A tryptophan, set beside a leucine in a short helix, marks one side of the binding site on this target, a PLD phosphodiesterase domain-containing protein from Omnitrophica bacterium. The site continues across neighboring strands and loops.

The target's sequence: MALTKNRLPVGDWLTGAIKPNQVNVGTTPTPLPTTALNHRRSIIVYNNGSNTVYLGDANVTVGNGLPMPPGGSYSFKLDVGVVLYGVVASGTEDVRILEGS

The starting design, a 93-residue minibinder: SRAIERARRFVRKLVDLLGEGNPFLDELKREIERELDRLARELRSDSEESQRRILRALARIVERAIRRAERRGNPKGVPLAQFILMALEMVNQ

Predicted complex (target, then binder):
């Protein structure tokens, strides 16, 4: 038997950083969050607003983004060098963020 | 143990992030804190086994809260609990 699971990259949450944040996402691509957690490996985003937020890179549009409706959330494994963006059709929406390293 | 204290801080951060004063979150927080008190009396170490046991216990509480929100017709509670469950999965990696 030759499991290499040990698994494991087990995130050791006793020693890893967990950083909450909040961003008001507008009609231009808005970074999520404004300043990333150092050595981030993962991010969760949550739409605490009333209208859909569209997720993507710095070129995201409401036409090409991944829709995150109100109450929706997504988890991504993104290193700190990869910036997630959101955009909305009008106004602003309250997006809540949790980063982990 | 340090694992229990980090779990308390984690839950506090999540509740603060999602909105203080929410009765569903307040009830969930109280349930989680009671379980952490129980585990603090049982667990002596910060081993991987203790950490996994803490995370499993919290996940079960959150899953029960989802079912409770569904029974009560609390549609806003379900997304909040799902976010917390997702956060528990993130830290378990």
């Amino acid at each position: 038997m030759a499991l290499t699971k040990n698994r494991l990259p087990v995130g050791d949450w006793l020693t890893g950083a967990i950083k909450p944040n909040q961003v008001n996402v507008g009609t231009t691509p808005t970074p999520l969050p404004t300043t990333a957690l150092n050595h981030r490996r993962s991010i969760i985003v949550y739409n605490n607003g009333s209208n859909t937020v569209y997720l993507g890179d710095a070129n995201v549009t409401v036409g090409n983004g991944l829709p995150m409706p109100p109450g929706g959330s997504y988890s991504f494994k993104l290193d700190v060098g990869v910036v997630l963006y959101g955009v909305v059709a009008s106004g602003t929406e309250d997006v809540r963020i949790l980063e982990g390293s | 143990s340090r694992a229990i204290e980090r779990a308390r801080r984690f839950v506090r951060k999540l509740v603060d992030l999602l909105g203080e004063g929410n009765p569903f979150l307040d009830e969930l927080k109280r349930e989680i804190e009671r379980e952490l008190d129980r585990l603090a009396r049982e667990l002596r170490s910060d081993s991987e086994e203790s950490q996994r046991r803490i995370l499993r216990a919290l996940a079960r509480i959150v899953e029960r809260a989802i079912r409770r929100a569904e029974r009560r017709g609390n549609p806003k509670g379900v997304p909040l609990a799902q976010f917390i469950l997702m956060a528990l999965e993130m830290v378990n990696q």

However believable they seem, all structures and binding effects here are computed, not measured.

At the start, the binder's first and third helices meet that tryptophan and leucine, target W13 and L14. The first helix also reaches target I18, P20, R96 and L98, while the fourth covers target I44 and Y46. Each mutant is made from the running best, initially the starting design, and compared with it. Replacements always refer to the binder.

What happens with R6K and L17K, both in the first helix? The pair is predicted to weaken binding greatly. Binder R6 originally hydrogen-bonds to the backbone of target L14, and binder L17 rests against target P20, R96 and L98. The mutant cannot be placed reliably, so its contacts are unknown. A charge may suit the leucine's largely nonpolar niche poorly, but either replacement could be responsible.

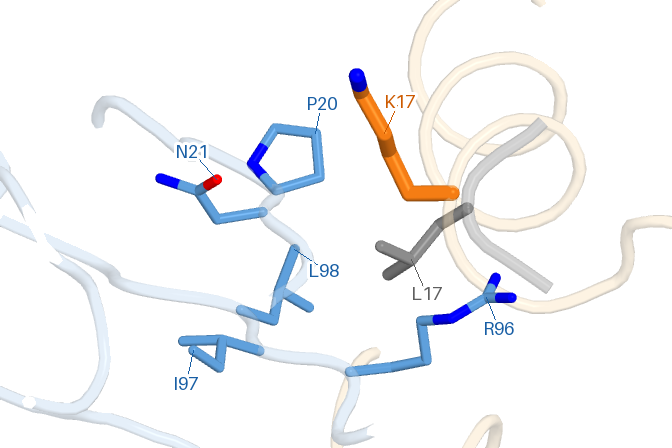
L17K is shown near target P20, R96 and L98, with the old side chain gray, the new one orange and target residues blue. Here and below, any dashes link polar atoms that lie close in one sampled model; the text goes by what most predictions agree on, which may be fewer bonds.

How does the fourth helix take A87M, M90F and Q93K? Binding is predicted to weaken sharply. Beforehand, binder A87 grazes target I44 and L98, binder M90 lies against both, and binder Q93, just past the helix, hydrogen-bonds to target K77. No dependable arrangement emerges afterward. Two bulkier side chains over the same patch may crowd it.

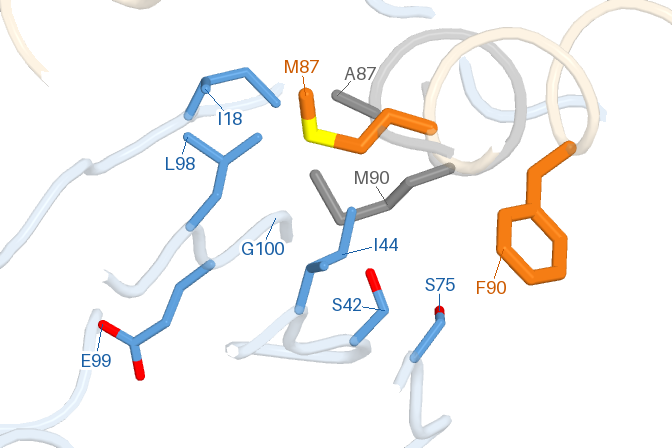
M90F and A87M, laid onto the earlier design's pose, appear with target S42, I44 and L98.

What about F83R, A87F and V91L in the same helix? These are predicted to weaken binding severely, and the binder's position becomes uncertain. In the running best, F83 covers target I44 and Y46, A87 sits near target I44, and V91 touches target W13 and I18. Trading an aromatic ring for a charge could spoil that packing, as could the bulk added at 87.

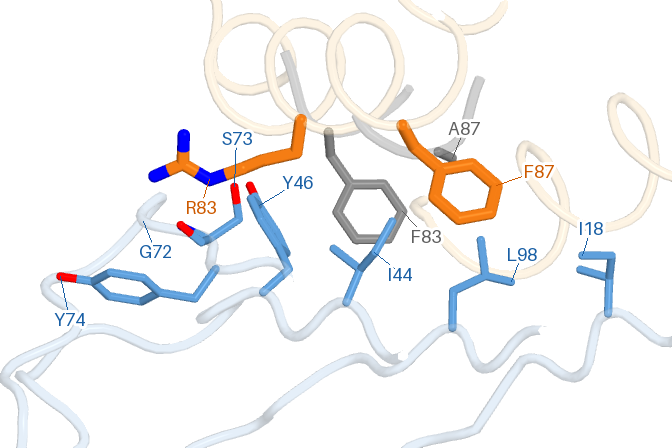
F83R and A87F are overlaid on the earlier pose beside target I44, Y46 and L98.

What do A3Y and L17V do in the first helix? They are predicted to weaken binding by a wide margin. The tyrosine meets target D12 and W13, where alanine met target L14. The valine keeps a backbone hydrogen bond to target R96 but packs only against target P20, giving up R96 and L98. Elsewhere, binder Q51 loses its hydrogen bond to target W13. Valine's shorter reach is one plausible cost.

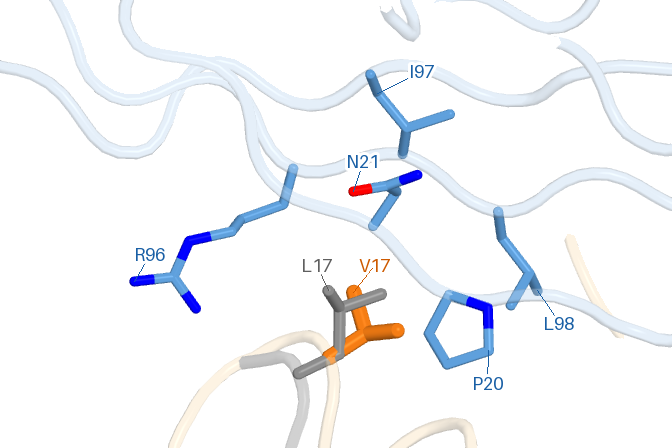
L17V is drawn with target P20, R96 and L98.

How do P79N and V91L fare in the fourth helix? Together they are predicted to strengthen binding. Both positions keep their partners: target G71 for 79, target W13 and I18 for 91. Binder A3 now also touches target W13, and binder F10 reaches target L98. Leucine may fill its space more fully, or removing proline may relax the helix. Both replacements enter the running best.

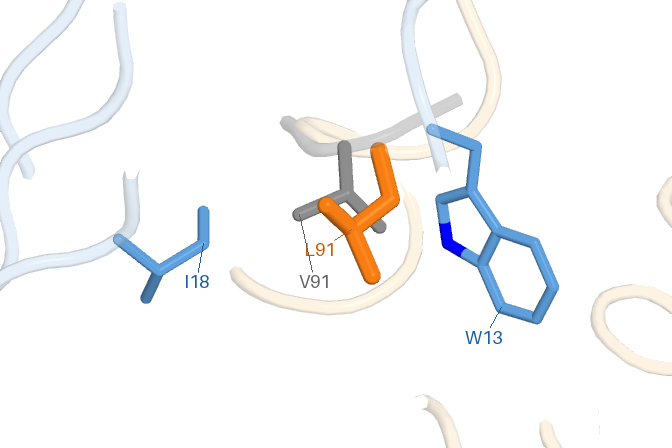
V91L appears beside target W13 and I18.

What follows from L14Y in the first helix and L80W in the fourth? This mutant is predicted to weaken binding drastically. Binder L14 normally contacts target L98, and binder L80 contacts target Y46. With the larger rings, no trustworthy complex forms, perhaps because one or both lack room.

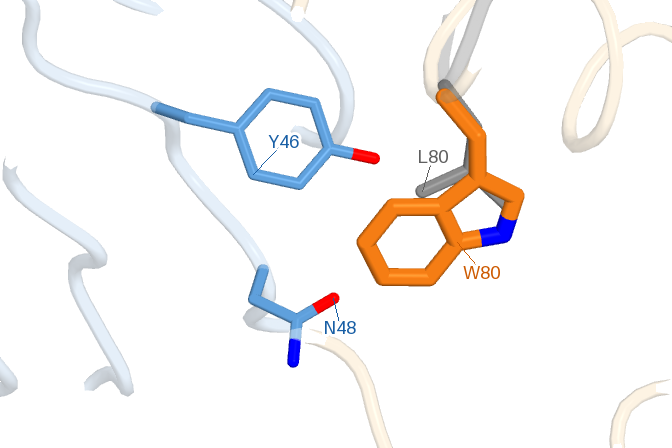
L80W is shown with target Y46 and N48.

And D16E in the first helix, with M86K and M90L in the fourth? The combination is predicted to weaken binding greatly. Position 16 has no lasting contact either way. The lysine hydrogen-bonds to target S73 and keeps target I44, but drops methionine's contact with target Y74. The leucine gains target S75 while losing target L98 and G100, and binder L14 also leaves L98. Lost nonpolar coverage may outweigh the new bonds.

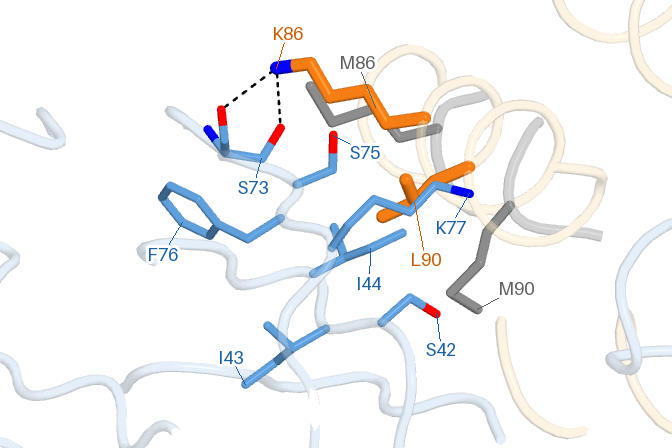
M90L and M86K are seen with target S42, I44, S73 and S75.

What if M86K comes instead with K13A in the first helix and E89R in the fourth? Again, binding is predicted to weaken steeply. Binder K86 exchanges methionine's packing for hydrogen bonds to target S73. Position 13 loses its faint touch on target I18, and binder L91 loses that residue too. Position 89 stays unengaged. Uncovering I18 may matter, though the contacts single out no cause.

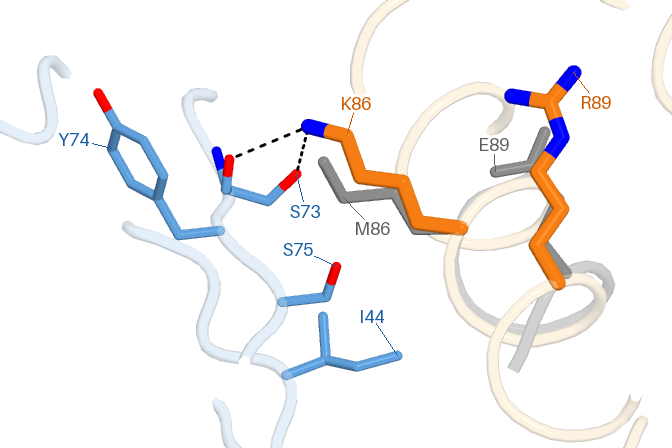
M86K and E89R are drawn with target I44, S73, Y74 and S75.

How does M86K behave alongside its neighbor A87Q? This pair is predicted to strengthen binding, and both replacements are carried forward. The lysine again bonds to target S73, while glutamine packs against target I44, which alanine only brushed. The binder shifts, and its R9 gains hydrogen bonds to the backbone of target L14 and G16 as its A3 and R6 leave target W13. Glutamine may restore packing that the lysine gives up. Notice how differently mutants sharing M86K can fare.

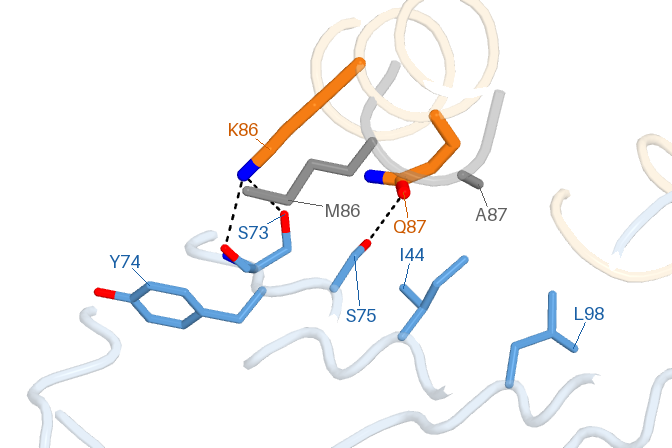
M86K and A87Q appear with target I44, S73 and S75.

What comes of R2Y in the first helix and F83E in the fourth? They are predicted to weaken binding severely, leaving no reliable placement. Binder R2 has no regular partner, whereas binder F83 lies across target I44, Y46 and S73. The likelier culprit is glutamate, since burying a charge on this mostly nonpolar surface should be costly. The earlier mutant containing F83R fits that reading.

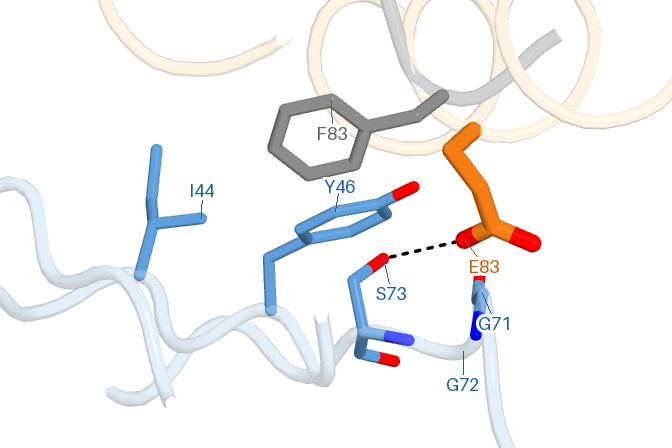
F83E is shown against target I44, Y46 and S73.

What is the effect of N22P in a loop and Q51M in the third helix? Binding is predicted to weaken greatly. Methionine keeps glutamine's contact with target L14 and adds target V10, while position 22 makes no steady contact in either form. Elsewhere, binder N79 loses hydrogen bonds to target Y46 and G71. Proline might distort the loop and disturb the fold, but the local contacts do not explain the result.

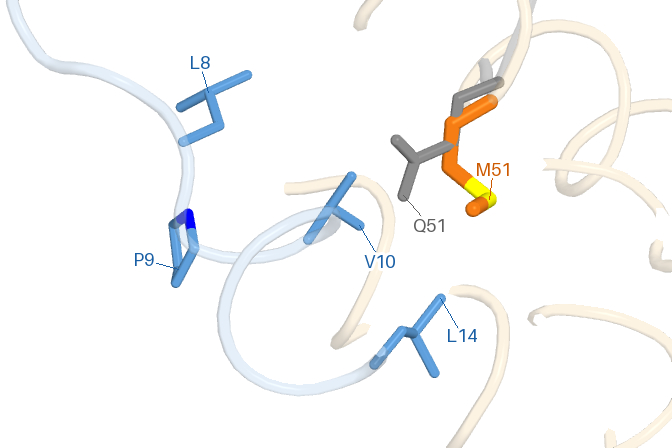
Q51M is drawn among target L8, P9, V10 and L14.

What if Q51M is joined by L80H and M90L in the fourth helix? The trio is predicted to strengthen binding and becomes part of the running best. Binder M51 touches target L8 and P9 as well as L14. Histidine keeps leucine's packing against target Y46 and adds side-chain and backbone hydrogen bonds to it. Binder K76 gains a bond to the backbone of target N48, though binder N79 again loses its two. Position 90, by now peripheral, only skims target S75 before and after. A compact polar ring plausibly suits the tyrosine, but the credit cannot be divided.

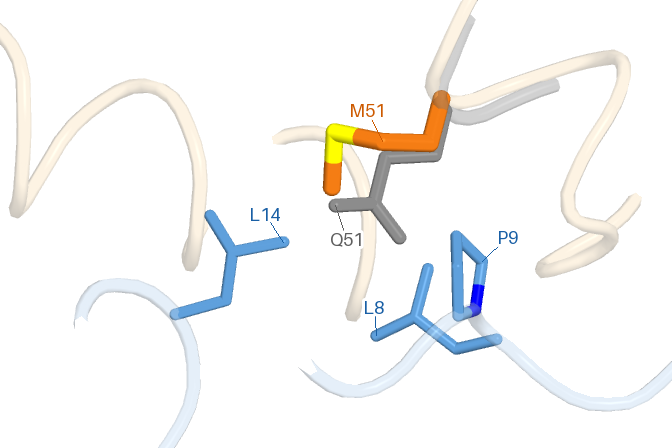
Q51M appears with target L8, P9 and L14.

How do N79T, H80Q and Q87H play out along the fourth helix? They are predicted to leave binding about the same, so the running best stays. Threonine touches target G71 as asparagine did. Binder Q80 hardly reaches target Y46, and binder K76 loses its bonds to target N48. Binder H87 keeps target I44, packs against target S75 and moves its hydrogen bond from S75 to S73. The gains and losses may cancel.

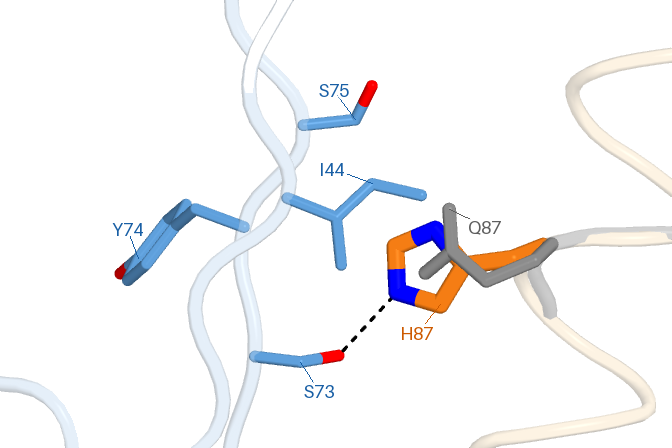
Q87H is seen beside target I44, S73 and S75.

What happens with F10Y and L18A in the first helix? This mutant is predicted to weaken binding. Tyrosine retains target I18 but loses phenylalanine's contact with target W13. Alanine gives up leucine's hold on target Y46 and merely grazes target N48 and R96. Binder L55 gains target W13, but other contacts with target L8, P9 and L14 disappear. Thinner packing against either aromatic residue could account for the decline.

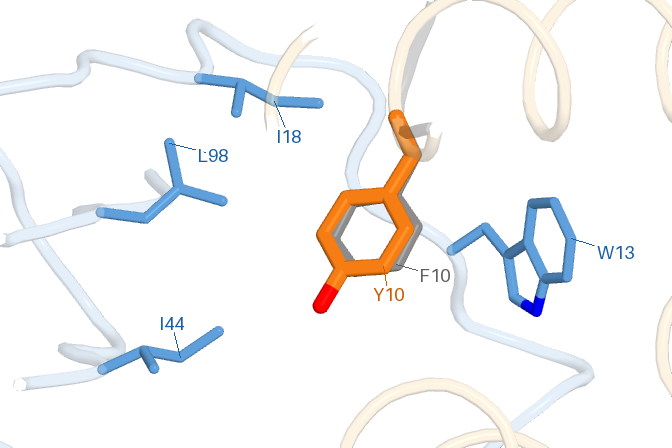
F10Y is shown with target W13, I18, I44 and L98.

What about L14K in the first helix and D46R in a loop? The two are predicted to weaken binding sharply. In the running best, L14 rests on target L98, and D46 lies against target L8, joined by a hydrogen bond between their backbones. The mutant finds no convincing position. Arginine could in principle keep a backbone bond, so suspicion leans toward lysine facing a nonpolar partner.

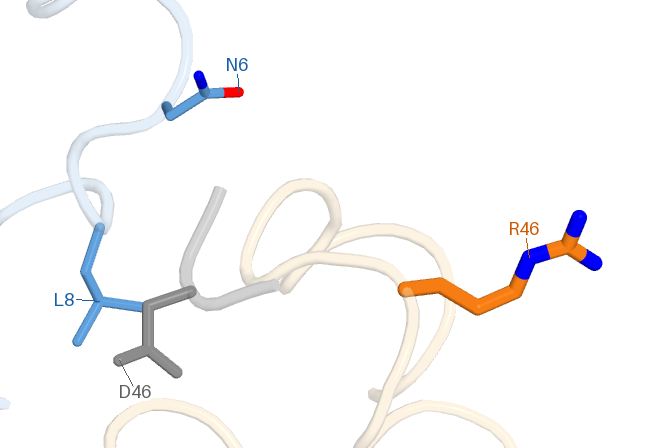
D46R, superimposed on the earlier pose, is drawn with target N6 and L8.

Where do S45H in a loop and Q87V in the fourth helix lead? Binding is predicted to weaken by a large amount. Neither residue at 45 holds the target steadily. Valine still touches target I44 but cannot make glutamine's hydrogen bond to target S75. Binder R9 also loses target G16 and I18, although binder F10 and K13 gain contacts. The missing bond and valine's poor fit in helices may both contribute.

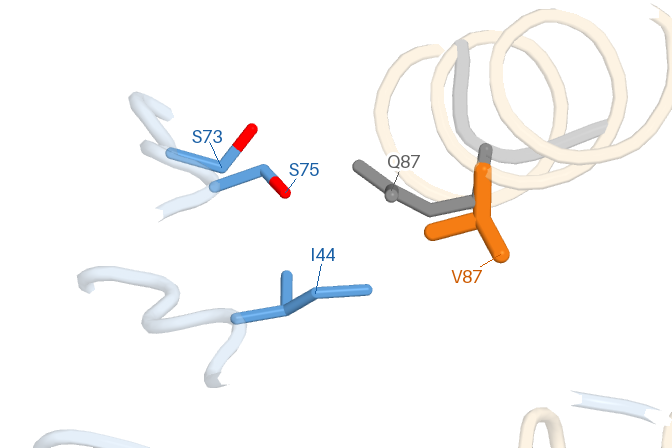
Q87V appears near target I44, S73 and S75.

How do F10L and L17F in the first helix work with F83I in the fourth? They are predicted to weaken binding greatly. Binder L10 loses target W13 and scarcely meets target I18, while binder I83 loses target I44. Binder F17 adds target L98 but forfeits the backbone bond to target R96. The binder shifts, with its R6 gaining bonds to the target backbone and its R9 losing them. A new ring at 17 apparently cannot make up for the two removed.

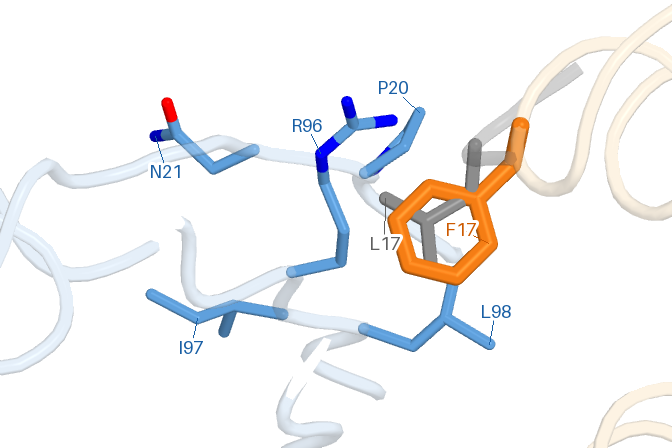
L17F is drawn with target P20, R96, I97 and L98.

The best design overall carries Q51M, P79N, L80H, M86K, A87Q, M90L and V91L. Together these are predicted to strengthen binding greatly over the start, and the interface is modelled with confidence.

Its sequence: SRAIERARRFVRKLVDLLGEGNPFLDELKREIERELDRLARELRSDSEESMRRILRALARIVERAIRRAERRGNPKGVNHAQFILKQLELLNQ

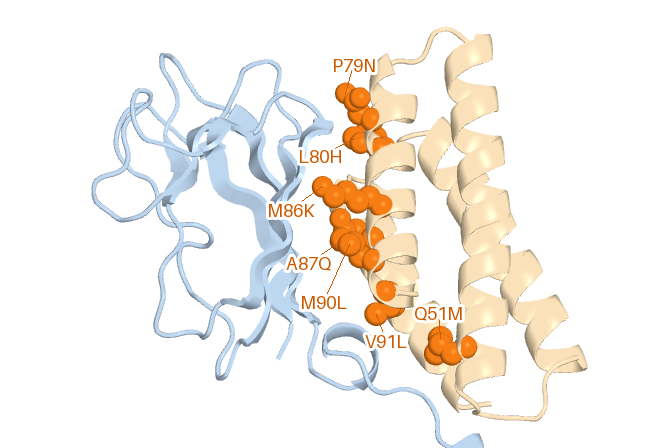
The whole final complex shows the target in pale blue and the binder in pale orange, with side chains that differ from the start as orange spheres.

For this target, the predictions favor a closely fitted nonpolar center. That means binder F10 against target W13 and I18, binder F83 across target I44 and Y46, and binder leucines at 14, 17, 18 and 91 meeting target L98, P20, Y46 and W13, respectively. Binder M51 extends this packing to target L8 and P9.

Around that center, they favor hydrogen-bonding side chains: binder H80 to target Y46, K86 to target S73, Q87 to target S75, K76 to target N48, and R9 to the backbone of target L14 and G16. Binder D46 and E48 add backbone pairing with target L8 and R7.

The predictions disfavor mutants that put charge at binder 14, 17 or 83, trim the packing side chains at 10, 17 or 18, bring large rings to 14 and 80, or place methionine, phenylalanine or valine at 87. Because every mutant combines replacements, these preferences are inferences, and the best-supported choices are the combinations themselves, such as K86 with Q87.